# Side-chain changes in a minibinder against a bacterial PIN domain nuclease

The target is a bacterial PIN domain nuclease. Its site is a largely helical surface bordered by loops and strands, which a 94-residue minibinder meets with its first, second and fourth helices.

Target sequence: MAYLVDTNLLLRSVEPHHPMYGDTVNAISTLAVAGIGLFVASQNLVEFWRSATRPVDRNGLGFTVAEAEAELQRLETLFPVLPDVPEIYPEWRRIVLQYRVMGVNVHDARLVAVMRVHGLTHILTFNTGDFTRYSGEITSIHPATVTP

Starting binder: GEELFKEIMKKLTTVDARKAGWDFFLDTIKLVREYDEKKDLNDPKDRKEFEKKSQKLVKILAKKTGISEEDVREMHDFLAEKLIPRIKRQREMQ

A model of the two together, with the target as the first chain:
């Protein structure tokens, strides 16, 4: 069994004072110790970089390039990165048509396409509501529900 | 091993303790991968270096959390012997 780790966990994992930090590190470590495969898409790392380097007053983490690079290297030590393959784009097209996906929601739809192409069935995310429309294809898991 | 990990995680209740635990988890994986990929843990010299670096990580977590070095060492060994081989296999399957 293999989980995709959503960007919001990656961000929380580098914010020790964030109220969701405990749930983040507990969920990731618990699943890893139980032998669950934990993966990220390249999209998750791109989004991590974007959010980490945004100014704090624009809801970013305010990281310099050097700080974001150091944290991304640490995350890549733990999480294999799923490759971008040609099959993702047509799968994304199918998903956005089937579920009538519009606007900014297309990005989460692309993560579902990555999961379907690579055979992942679960996404670990604080934003489970953003994935409910896809529940016939993938399962979303909130970090707070992961018990040791 | 896995039960001790769960017991240790329950003791990590402050911000500083949780961060120390997370850093230990990541640093242990990084160390084990370095020696698995770039060294040879069957070579006595490499094994000795690995054990020295591992003990340093164990002491840091134990000091920051108050958990005994013996318990932290057992957790480290569980991660190195069980978890890292699973991650390697998962990367090969992608």

The structures and binding effects here are all computed, so treat them as plausible estimates rather than measurements. Each candidate is built on and compared with the working design, meaning the best one so far. Changes always refer to the binder.

## 1. R86V

Following R86V, the complex shows improved predicted binding. Binder Arg86, on helix 4, lies against target Gly35, and valine keeps that contact. Elsewhere, binder Arg89 gains a hydrogen bond to the same glycine's backbone, while binder Phe5 leaves target Ser29. Glycine has no side chain, so a compact nonpolar group may sit against it more comfortably than a long, charged one. R86V is carried forward.

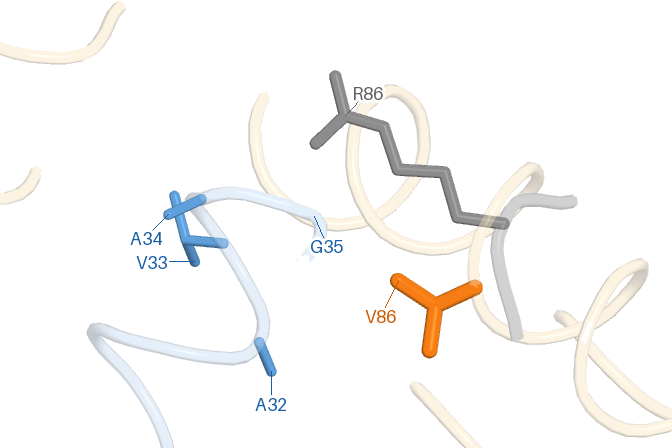
R86V beside target Val33 and Gly35, with the old side chain in gray, the new one in orange and target residues in blue. The close-ups each come from a single predicted structure, whose polar contacts are dashed; a bond that most other predictions lack is treated as absent in the text.

## 2. L26M

Introducing L26M is predicted to leave binding about the same. On binder helix 2, leucine and methionine both rest against target Arg74 and Leu78, although binder Trp22 loses its hydrogen bond to the backbone of target Ser13. A hydrophobic side chain of similar size seems to do the same job. The working design keeps Leu26.

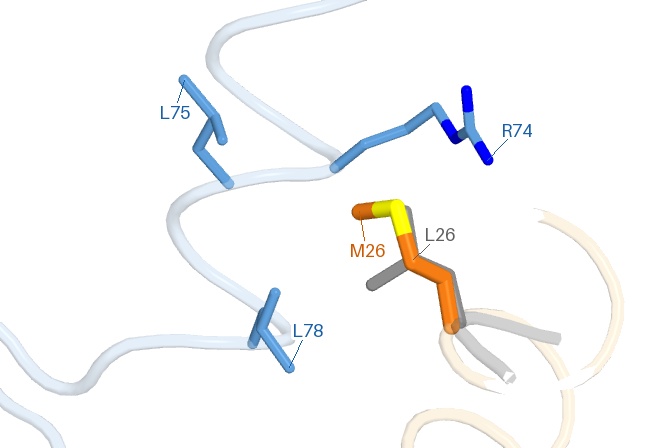
L26M with target Arg74, Leu75 and Leu78.

## 3. W22H/Q90I

Following W22H/Q90I, this binder is expected to bind far more weakly. Binder Trp22, on helix 2, sits among target Ser13, Tyr21, Val25, Ile28 and Leu78 and hydrogen-bonds to that serine's backbone. Binder Gln90, on helix 4, touches target Pro80.

The candidate cannot be placed reliably on the target, so there are no new contacts to read. A smaller, more polar histidine would plausibly underfill the tryptophan's pocket, but the two changes are not separated here. Neither is kept.

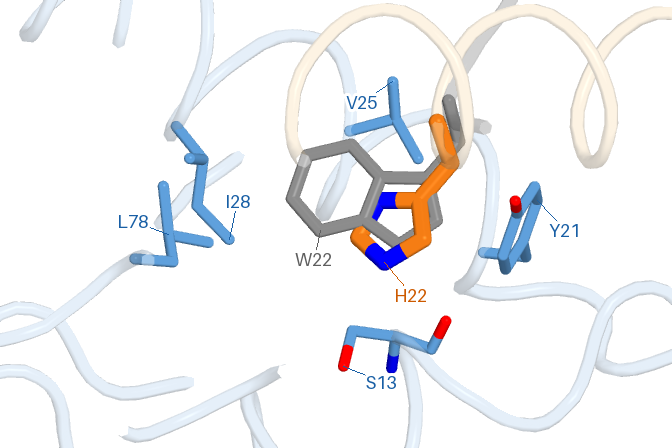
W22H among target Ser13, Tyr21, Val25, Ile28 and Leu78.

## 4. R89N

Following R89N, the modelled complex shows essentially unchanged binding. Binder Arg89, on helix 4, hydrogen-bonds to the backbone of target Gly35, whereas the shorter asparagine makes no lasting contact. That bond apparently contributes little, perhaps because water is an equally good partner. The working design stays as it is.

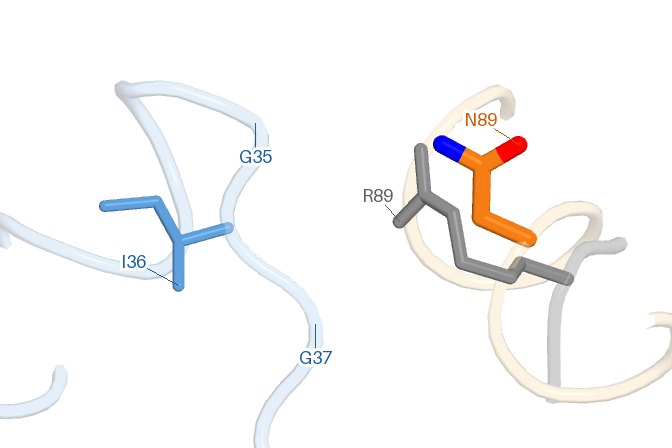
R89N near target Gly35, Ile36 and Gly37.

## 5. D23N

Introducing D23N is predicted to lower binding. Binder Asp23, on helix 2, forms a salt bridge with target Arg74, and asparagine reduces this to a hydrogen bond. Since the two side chains have nearly the same shape, the negative charge is probably what matters. Asp23 stays in the binder.

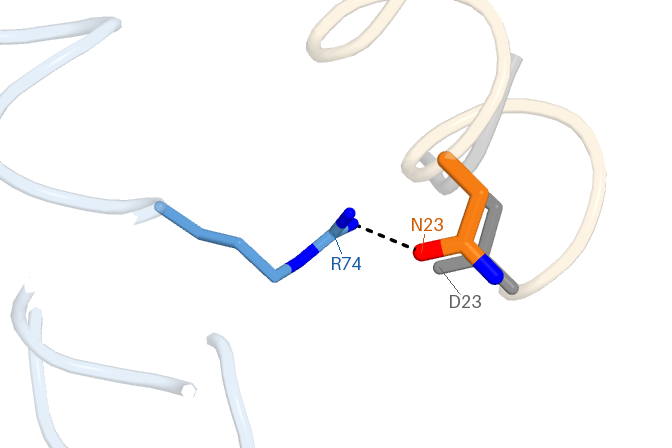
D23N opposite target Arg74.

## 6. F78D

Following F78D, the binder is expected to hold the target more weakly. Its Phe78, on helix 4, covers target Val33, while aspartate finds no stable partner. Binder Phe5 shifts from target Val33 to Ser29, binder Lys6 trades target Pro148 for a hydrogen bond to Thr30, and binder Arg18 leaves target Tyr21. A carboxylate is a poor match for valine, and uncovering this nonpolar spot likely explains the loss. The change is dropped.

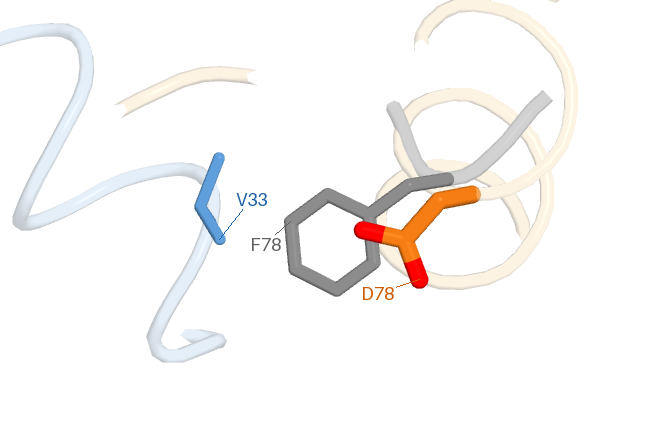
F78D next to target Val33.

## 7. M9E/L26D

Following M9E/L26D, the complex shows severely impaired binding in the prediction. Binder Met9, on helix 1, only grazes target Asn26 and Ser29, and glutamate adds a hydrogen bond to that serine. Binder Asp26 retains leucine's contacts with target Arg74 and Leu78 and forms a salt bridge to the arginine, but binder Asp23 loses its own.

The salt bridge has thus merely moved, and a charge now sits against hydrophobic target Leu78. That could be costly, though M9E may share the blame. Both changes are discarded.

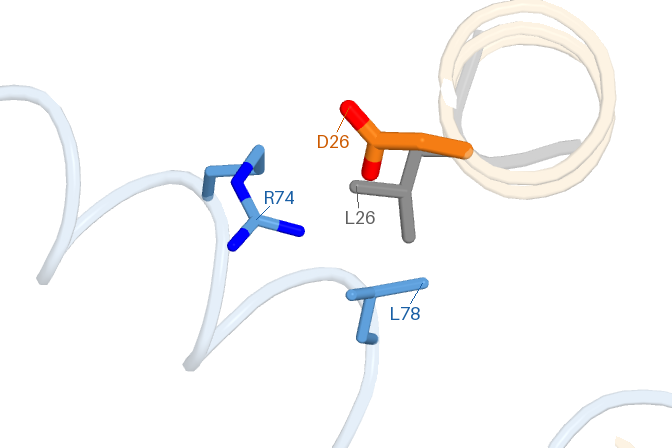
L26D with target Arg74 and Leu78.

## 8. L26Y/K82W

Introducing L26Y/K82W lowers computed binding. Binder Tyr26 reaches target Thr77 as well as Arg74 and Leu78. On helix 4, binder Lys82 rests on target Val33, which tryptophan hardly reaches. Binder Phe5 and Phe25 pick up target Ser29 and Ala32 respectively, but binder Trp22 loses its hydrogen bond and binder Ile29 leaves target Leu78. Either bulky ring might disturb the surrounding fit, and neither is kept.

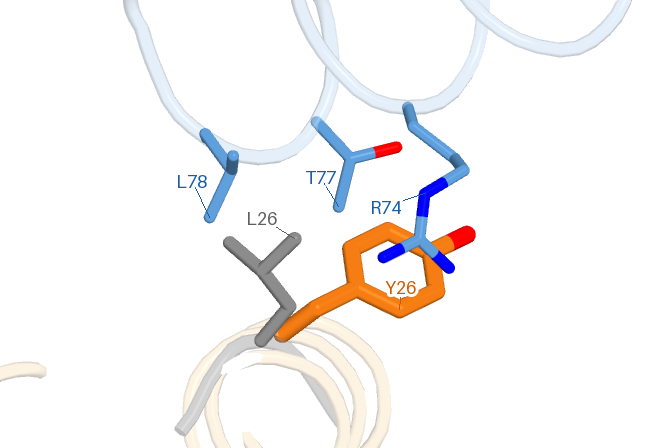
L26Y with target Arg74, Thr77 and Leu78.

## 9. W22T

Following W22T, this binder is predicted to bind much more weakly. Tryptophan spans the target pocket from Ser13 and Tyr21 to Leu78, and with threonine no dependable bound arrangement emerges. This time the change stands alone. Together with the histidine candidate, it suggests that the large indole ring anchors the interface. The working design keeps Trp22.

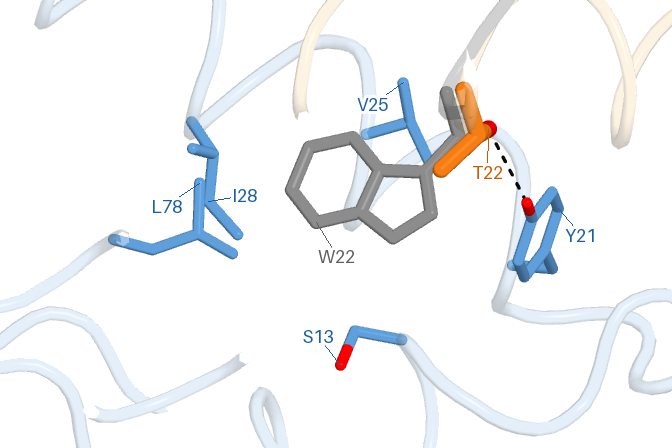
W22T among target Ser13, Tyr21, Val25, Ile28 and Leu78.

## 10. R18F

Following R18F, the modelled complex shows greatly impaired binding. Binder Arg18, on helix 2, lies against target Tyr21, and so does phenylalanine, so the contacts do not explain the drop. The position may need a flexible or positively charged side chain. Arginine is retained.

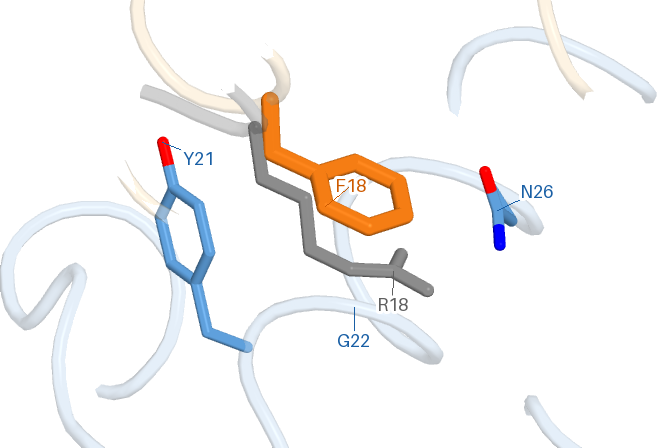
R18F near target Tyr21, Gly22 and Asn26.

## 11. R89M

Introducing R89M is predicted to raise binding. Arginine's hydrogen bond to the backbone of target Gly35 gives way to methionine packing against target Gly37 and Phe39, both on a strand. Binder Met9 also settles against target Asn26. A flexible nonpolar chain probably suits the aromatic ring and the bare glycine beside it. R89M joins R86V in the working design.

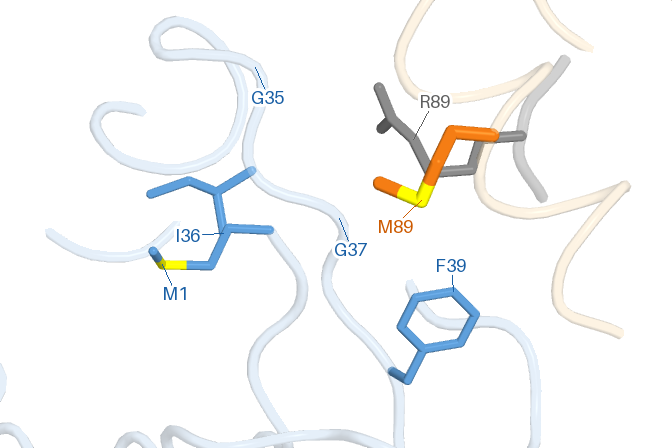
R89M with target Gly35, Gly37 and Phe39.

## 12. V86N

Following V86N, the binder is expected to bind more weakly. Asparagine keeps valine's contact with target Gly35 and adds hydrogen bonds to the backbone of target Ala32 and Ile36, while binder Met9 loses target Asn26. A polar group must shed water to make such bonds, and here they may not repay that cost. Valine stays.

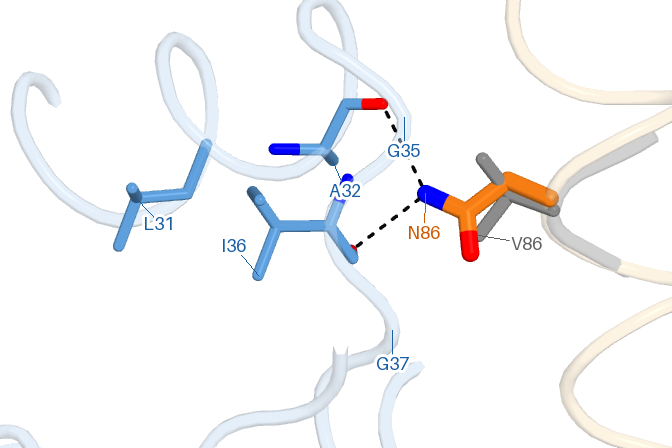
V86N beside target Ala32, Gly35 and Ile36.

## 13. M89S

Following M89S, the complex shows impaired predicted binding. Methionine's packing on target Gly37 and Phe39 disappears, with serine making no consistent contact, and binder Met9 again leaves target Asn26. Serine is presumably too short to reach the strand. The working design keeps Met89.

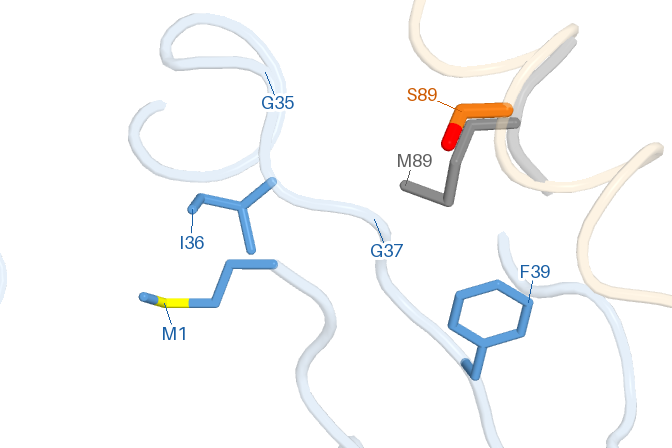
M89S near target Gly35, Gly37 and Phe39.

## 14. F5Y/M89H

Introducing F5Y/M89H is expected to leave binding roughly intact. On helix 1, binder Tyr5 touches target Val33 just as phenylalanine does. Binder His89 only brushes target Met1 and Gly37, without methionine's contact with target Phe39. Binder Gln90 gains a hydrogen bond to the backbone of target Leu78, and binder Met9 loses target Asn26.

Gains and losses may cancel, so this pair does not establish that histidine alone can replace methionine. Neither change is adopted.

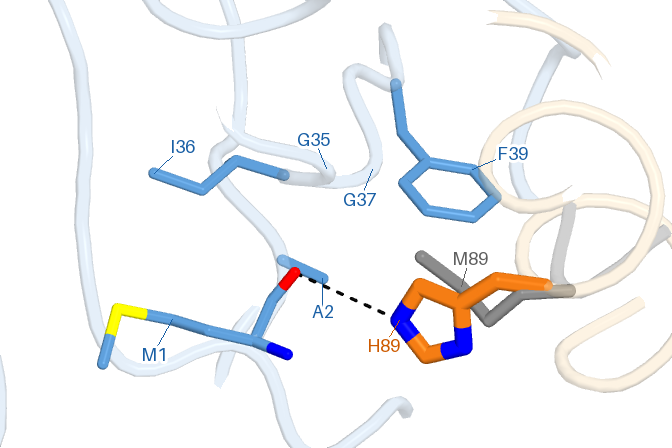
M89H with target Met1, Gly37 and Phe39.

## 15. F5I/K82R

Following F5I/K82R, this binder binds more weakly in the prediction. Binder Phe5 and Lys82 both lie against target Val33, but isoleucine has no persistent contact and arginine only skims it. Binder Phe78 also comes off that valine, while binder Met9 and Arg18 lose target Asn26 and Gly22 respectively. As with F78D, poorer coverage of target Val33 is a likely cause, whichever change is responsible. Both are dropped.

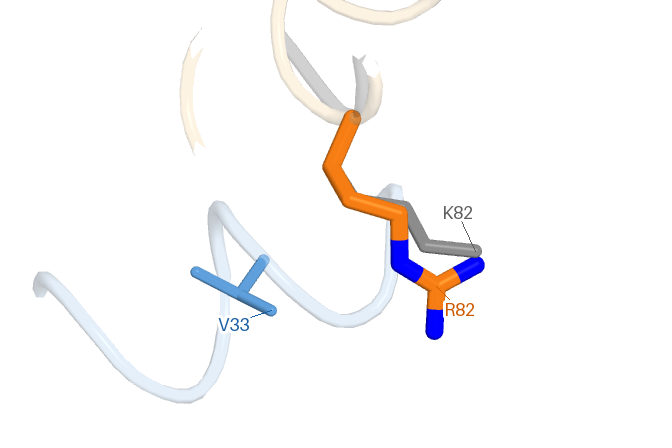
K82R next to target Val33.

## 16. I29V/L79V

Following I29V/L79V, the modelled complex shows improved binding. On helix 2, binder Val29 preserves isoleucine's contact with target Leu78. On helix 4, binder Val79 packs against target Val33, which leucine scarcely touches. Slightly smaller hydrophobic side chains may let the helices seat more snugly, although neither change can be credited alone. Both enter the working design.

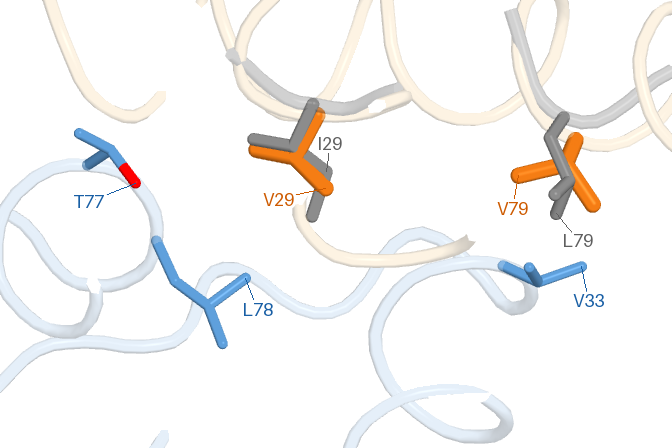
I29V/L79V with target Val33, Thr77 and Leu78.

## 17. R18K/D36V

Introducing R18K/D36V leaves predicted binding about where it is. Binder Lys18 lies on target Tyr21 and Gly22 as arginine does. Binder position 36, farther along helix 2, has no regular target contact as either aspartate or valine. Set beside R18F, this fits a preference for a long, positive side chain at binder position 18. Neither change is carried forward.

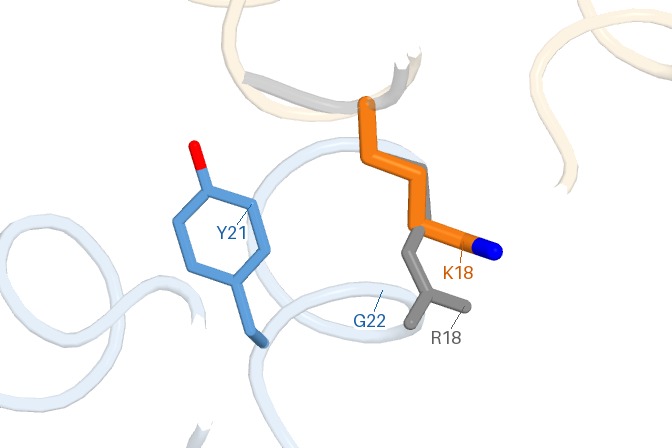
R18K beside target Tyr21 and Gly22.

## The final design and what this target wants

The best design overall is candidate 16, which carries I29V/L79V/R86V/R89M. It is predicted to bind far better than the start, and its interface is modelled with confidence.

Final binder: GEELFKEIMKKLTTVDARKAGWDFFLDTVKLVREYDEKKDLNDPKDRKEFEKKSQKLVKILAKKTGISEEDVREMHDFVAEKLIPVIKMQREMQ

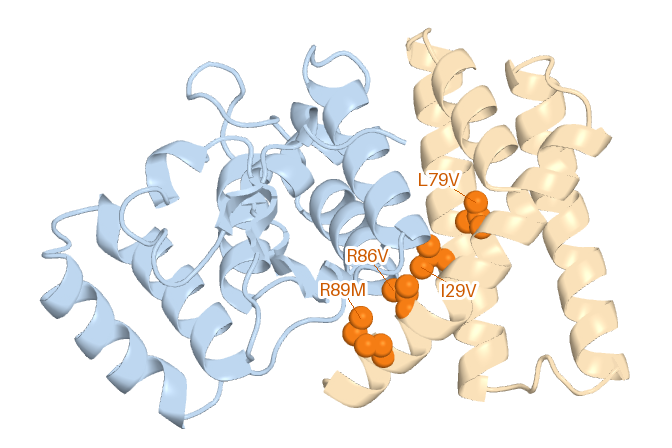
The final complex, with the target in pale blue, the binder in pale orange and the I29V/L79V/R86V/R89M side chains as orange spheres.

On binder helix 2, the predictions favor tryptophan at 22 for the pocket around target Tyr21, Val25 and Ile28, a negative charge at 23 for target Arg74, and arginine or lysine at 18. Target Leu78 is best served by moderate nonpolar side chains: leucine or methionine at binder position 26, and valine at 29, tested only together with valine at 79.

Across the other helices, they favor surrounding target Val33 with binder Phe5, Phe78, Val79 and Lys82. Compact binder Val86 suits target Gly35, and the longer binder Met89 reaches target Gly37 and Phe39.

The predictions argue against shrinking binder Trp22, neutralizing Asp23, or placing phenylalanine at 18, aspartate at 78, asparagine at 86 or serine at 89. Aspartate or tyrosine at binder position 26 also looks risky, though that evidence comes from paired changes. On this surface, they generally favor well-fitted nonpolar packing over extra hydrogen bonds.